Researcher: What surface does this minibinder cover on its target, an XRE family transcriptional regulator from Bacillales?

The target sequence is: MENIVKYLRKSRDVDLTQEELATAIGVSRHTIISIENGGNTTGEVMLKIANFFNKDPREIFFIESVAQKEQAGANSS

The 86-residue starting binder is: SLLDGLSPGERERAERELARILRELVRNMKNVIEGRIERILRIARENGKSTEEAKRAREVLLEKAENPKNIVAVFQQLQSMLRAVQ

Modeller: The binder's first and third helices cover a patch of target helices and an adjoining loop, where hydrophobic side chains lie among charged ones. All structures and outcomes here are computed predictions, not experimental measurements.

Researcher: What does Val72Met do in the binder's third helix?

Modeller: It is predicted to improve binding. Valine only grazes the target's Asp13, Phe52 and Phe53, whereas methionine rests against Val14 and both phenylalanines. Its longer, flexible chain probably reaches this hydrophobic patch better. Although binder Gln79 loses a hydrogen bond to target Asp15, this design becomes the incumbent, the best so far and the basis for comparison.

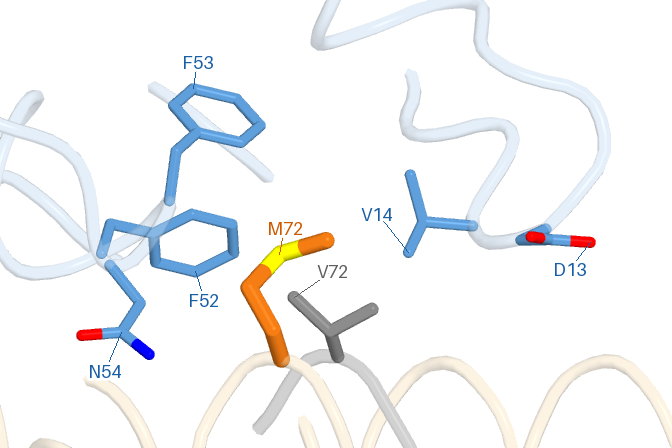
Val72Met, with the old side chain gray, the new one orange, and target Asp13, Val14, Phe52, Phe53 and Asn54 blue. These views use one predicted model apiece and draw its polar contacts as dashes; some don't hold up in repeat predictions, and the text doesn't count them.

Researcher: And Arg20Lys, in the first helix?

Modeller: Computed binding goes down sharply. Arginine forms a salt bridge with target Glu44, and with lysine the binder cannot be placed reliably. The charge is unchanged, so arginine's reach or broad guanidinium group may matter.

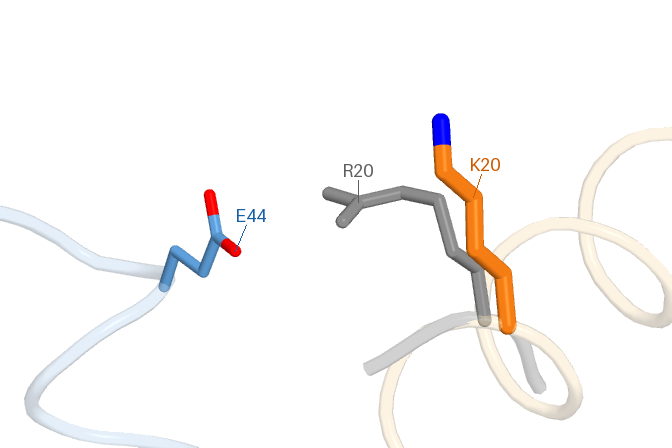
Arg20Lys beside target Glu44.

Researcher: How does Met72Gln fare?

Modeller: It is a large predicted loss, with no dependable binding arrangement. Glutamine is about as long as methionine, but its polar amide presumably suits the target's Val14, Phe52 and Phe53 poorly.

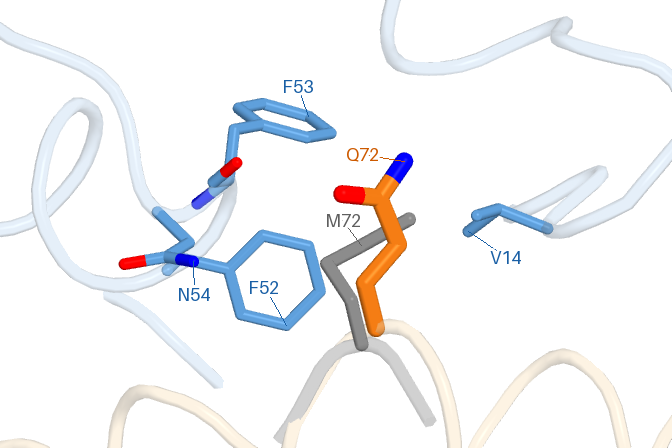
Met72Gln with target Val14, Phe52, Phe53 and Asn54.

Researcher: What about Met72Tyr?

Modeller: That is computed to be unfavorable. Tyrosine keeps contact with target Val14 and Phe53 but loses Phe52, suggesting that a rigid ring fits less well than a flexible chain. Methionine stays.

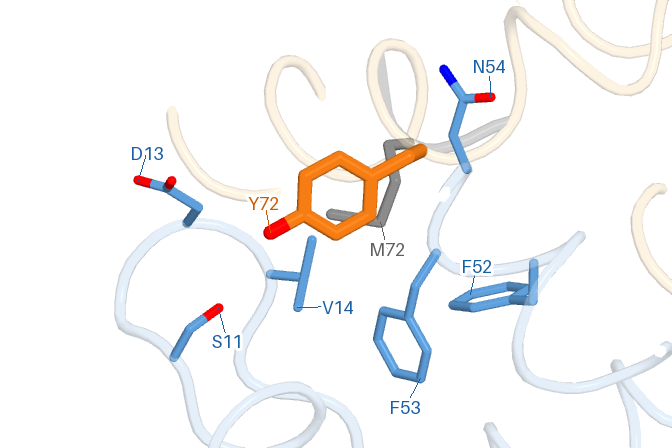
Met72Tyr with target residues including Val14, Phe52 and Phe53.

Researcher: What happens with Gln76Arg, a turn further along?

Modeller: It is predicted to stabilize the complex. Both side chains lie against target Asp13, and arginine adds a salt bridge to it, though that need not be the cause of the gain. The incumbent now carries Val72Met+Gln76Arg.

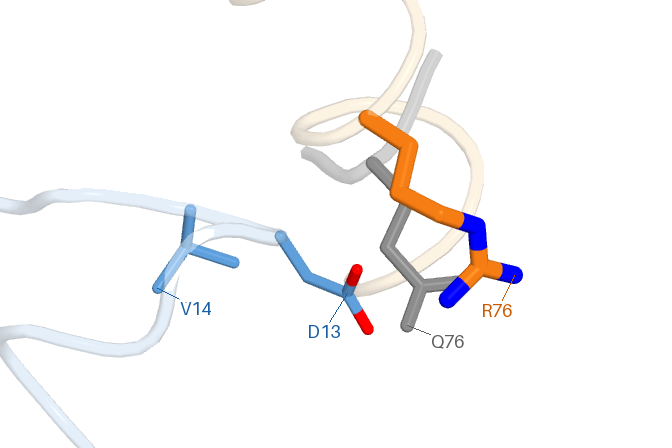
Gln76Arg near target Asp13 and Val14.

Researcher: And Ala65Val, in the second helix?

Modeller: Computed binding goes down. Neither residue touches the target consistently, so the contacts do not explain this. Valine's branched side chain is generally less suited to helices, which might contribute.

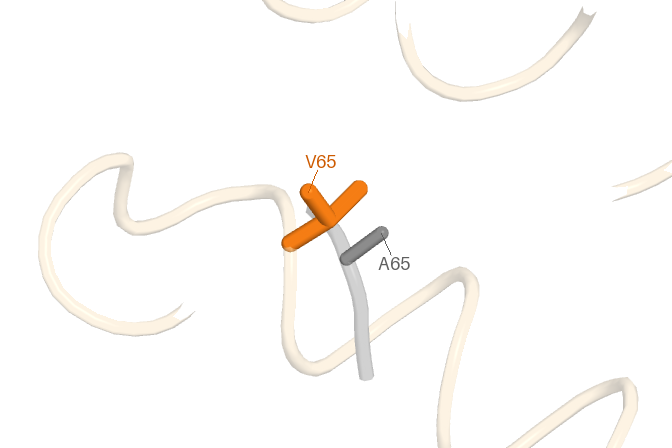
Ala65Val, with no target residue close enough to draw.

Researcher: What does Arg36His do in the first helix?

Modeller: It is predicted to impair binding severely, leaving no trustworthy model of the complex. Arginine forms a salt bridge with target Glu20 and hydrogen bonds to the backbone of Val14 and Asp15. Histidine, shorter and mostly uncharged, probably cannot span those partners.

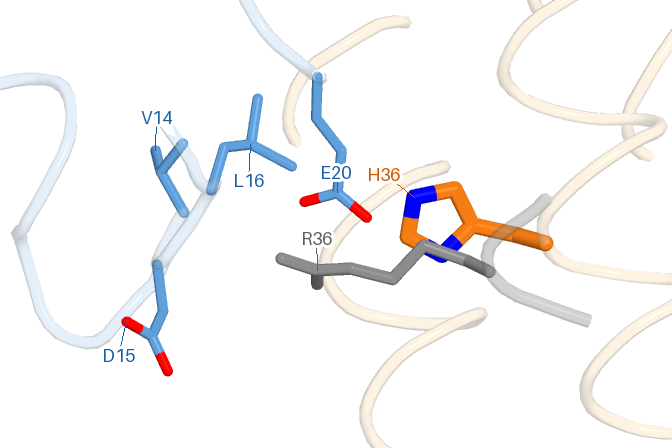
Arg36His with target Val14, Asp15, Leu16 and Glu20.

Researcher: How about Met29Val, on the same helix?

Modeller: Computed binding goes up substantially. Methionine touches target Ala24 and Phe52, while valine keeps only Phe52. Binder Asn28 loses a hydrogen bond to the target's Ala24 backbone, but binder Met72 regains contact with Phe52, which had lapsed in the incumbent. A compact side chain may let its neighbors settle better. The new incumbent is Met29Val+Val72Met+Gln76Arg.

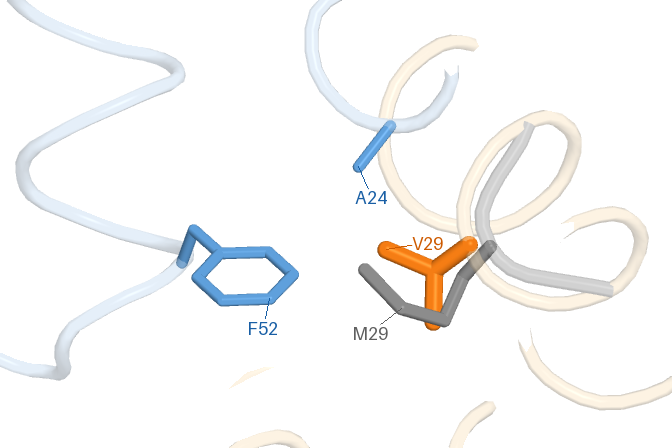
Met29Val beside target Ala24 and Phe52.

Researcher: And Lys69Tyr, in the third helix?

Modeller: Computed binding is about the same. The ring lies against target Asn54, which lysine only brushes, but the added contact brings no clear benefit. The incumbent stays.

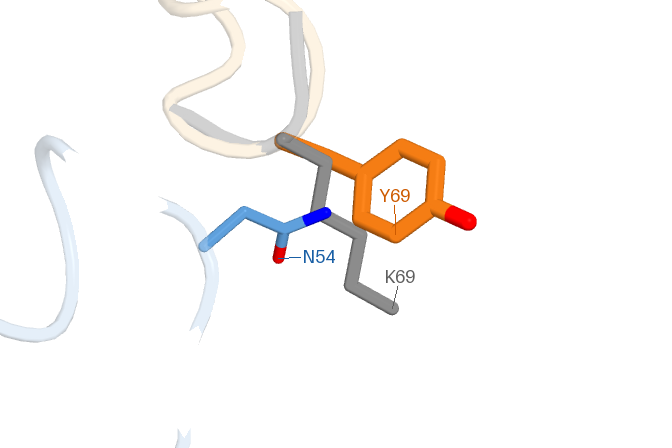
Lys69Tyr near target Asn54.

Researcher: What comes of Arg76Ala?

Modeller: It is computed to be roughly neutral. Alanine gives up the salt bridge and scarcely reaches target Asp13 and Val14, while binder Gln79 loses contact with Val14. The bridge therefore seems dispensable in this incumbent, which nevertheless keeps arginine.

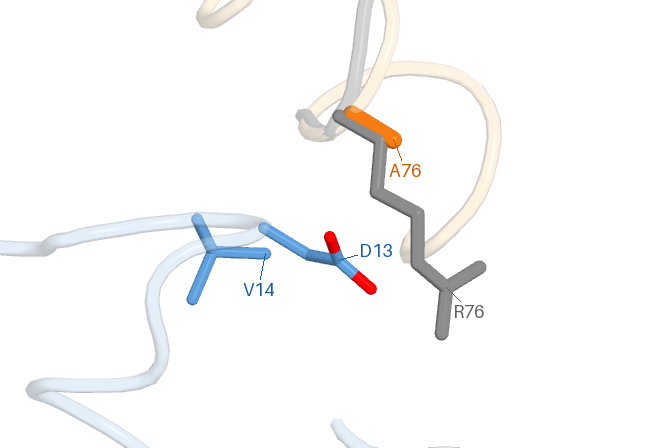
Arg76Ala with target Asp13 and Val14.

Researcher: And Arg83Lys, near the binder's C-terminus?

Modeller: There is no clear predicted gain or loss. Arginine hydrogen bonds to the backbone of target Arg12 but also sits near its positive charge, whereas lysine hardly touches it. Losing an attraction and a repulsion together may even out. Arginine remains.

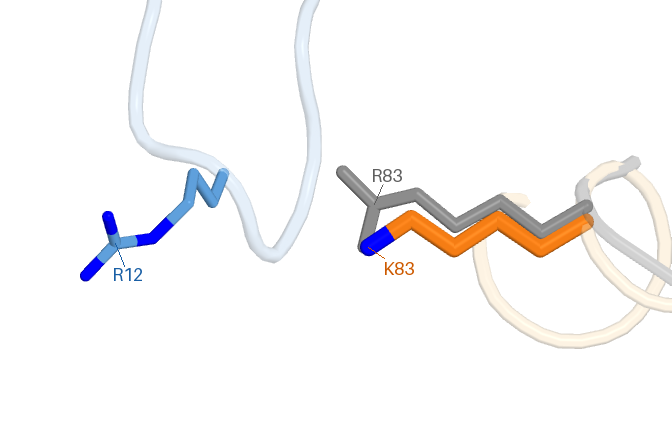
Arg83Lys beside target Arg12.

Researcher: What does Lys69Phe do?

Modeller: Computed binding holds level. Like tyrosine, phenylalanine makes fuller contact with target Asn54 than lysine does, so covering that polar loop residue appears to offer little. Lysine is retained.

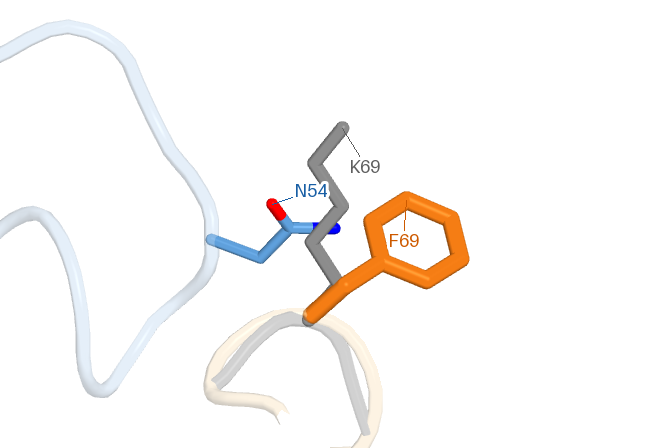
Lys69Phe near target Asn54.

Researcher: How does the Val29Tyr design compare?

Modeller: The mutation is predicted to destabilize the complex. Tyrosine keeps target Phe52, adds Ala24, and hydrogen bonds to Asn51 and the Phe52 backbone. However, binder Leu22 loses contact with target Asn51, and binder Leu25 with Phe52. The bulky ring seems to gain its contacts at its neighbors' expense.

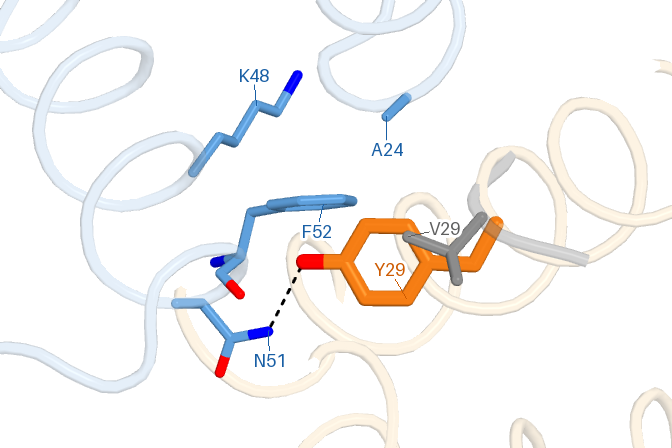
Val29Tyr with target Ala24, Lys48, Asn51 and Phe52.

Researcher: And Gln77Leu, in the third helix?

Modeller: Predicted binding is essentially unchanged. Neither side chain has a lasting contact with the target, so the added hydrophobic surface has no evident partner. The incumbent stands.

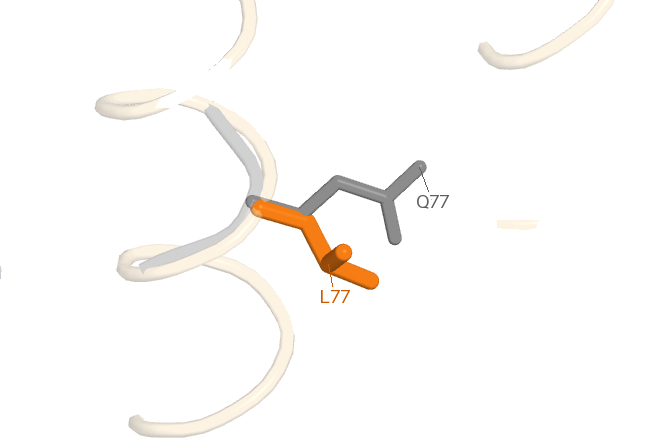
Gln77Leu, with no target residue within drawing range.

Researcher: What about Lys55Glu, in the second helix?

Modeller: This charge reversal is computed to be about neutral and is not carried forward. Neither residue engages the target steadily. Binder Leu25 loses contact with target Lys48, at no apparent cost.

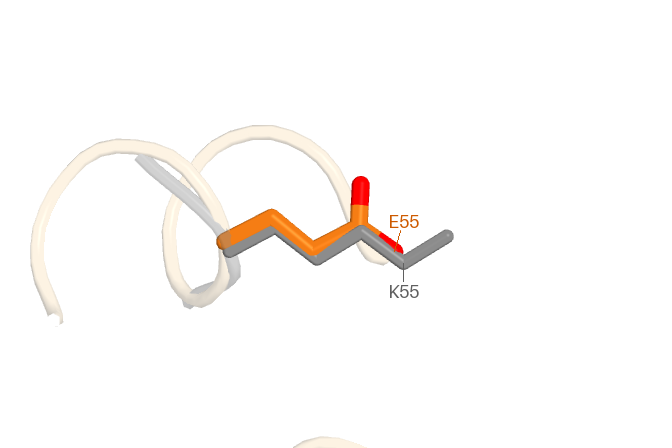
Lys55Glu, with no target residue near enough to show.

Researcher: What does Asn28Tyr do in the first helix?

Modeller: It is computed to be strongly unfavorable. Tyrosine keeps asparagine's contact with target Ala24 and adds Gly26. Binder Val29 also picks up Ala24, while binder Gln79 loses target Val14. The large ring may shift how the binder sits, though these contacts do not fully explain so large a drop.

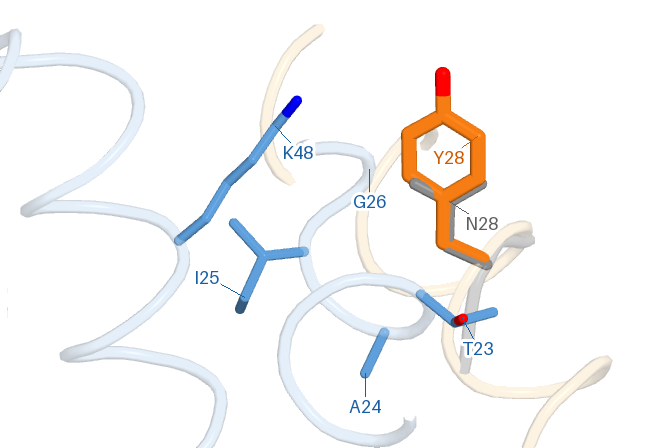
Asn28Tyr with target Thr23, Ala24, Ile25, Gly26 and Lys48.

Researcher: And Asn28Thr?

Modeller: Computed binding hardly moves. Threonine still lies against target Ala24 and adds a hydrogen bond to its backbone. Binder Val29 gains contact with Ala24, while binder Leu25 loses target Phe52. Either small polar side chain seems to fit, and asparagine stays.

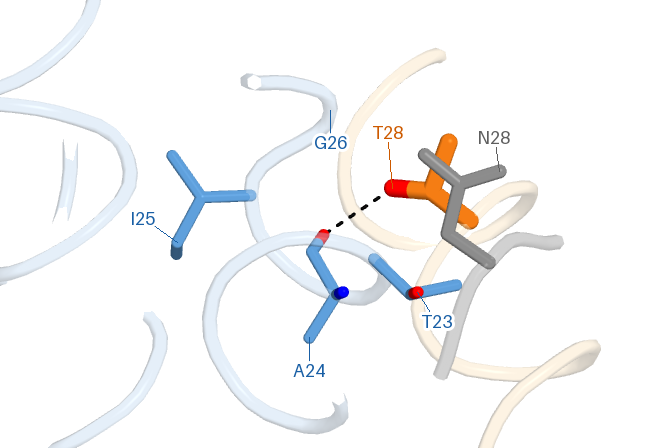
Asn28Thr with target Thr23, Ala24, Ile25 and Gly26.

Researcher: How about Phe75Met, in the third helix?

Modeller: It is predicted to leave binding much as it is. Phenylalanine rests on target Val14, Leu16 and Phe52, whereas methionine only skims those and Asp13. The contacts do not explain why the looser fit is tolerated. Phenylalanine remains.

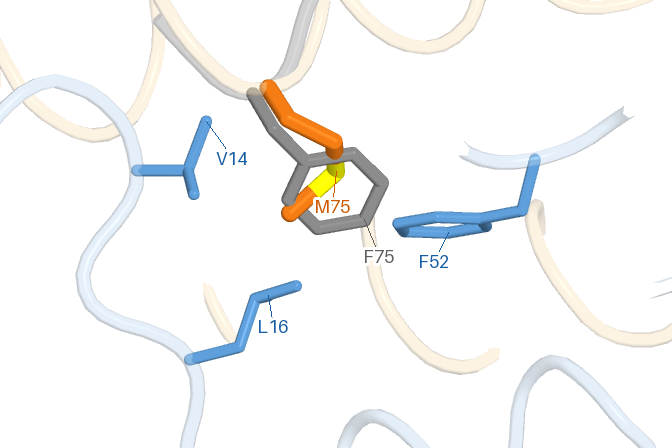
Phe75Met beside target Val14, Leu16 and Phe52.

Researcher: What happens with Arg76His?

Modeller: Computed binding stays about level, so the incumbent is kept. Histidine touches target Asp13 without arginine's salt bridge. As with alanine, this suggests that the charge pair contributes little here.

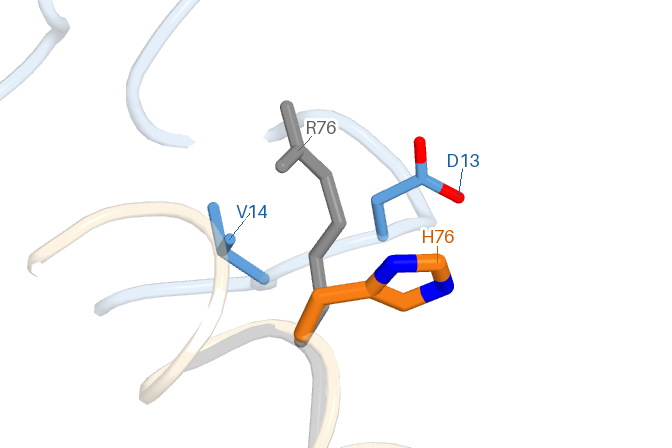
Arg76His near target Asp13 and Val14.

Researcher: Which design is best overall?

Modeller: Met29Val+Val72Met+Gln76Arg, a large predicted gain over the start, with a confidently modelled interface.

Its sequence is: SLLDGLSPGERERAERELARILRELVRNVKNVIEGRIERILRIARENGKSTEEAKRAREVLLEKAENPKNIMAVFRQLQSMLRAVQ

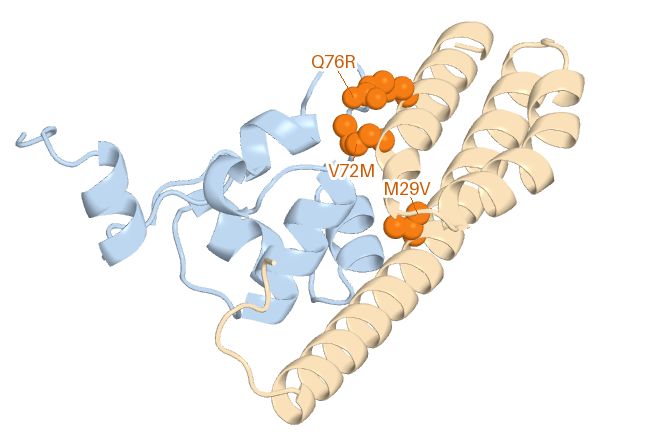
The whole final complex, with the target pale blue, the binder pale orange and the side chains that differ from the start as orange spheres.

Researcher: So what does this target want from a binder?

Modeller: The predictions favor well-fitted hydrophobic side chains around the target's Val14, Phe52 and Phe53. On the binder, that means flexible methionine at 72 rather than valine, glutamine or tyrosine, and compact valine at 29 rather than methionine or tyrosine. Binder Leu25, Ile71 and Phe75 also surround Phe52, although the first two are never varied and the third can be methionine.

Around that patch, the predictions favor arginine at binder positions 20 and 36, paired with target Glu44 and Glu20 respectively, and a small polar residue at binder position 28. Lysine at 20, histidine at 36 and tyrosine at 28 all bring large predicted losses, and valine at 65 is disfavored even away from the interface. Binder position 76 is more forgiving: arginine is favored over glutamine, but alanine and histidine do about as well in the best design. The tested changes at 55, 69, 77 and 83 make little computed difference. Extra contacts alone are a poor guide, especially when a bulky ring gains them while other binder residues lose theirs.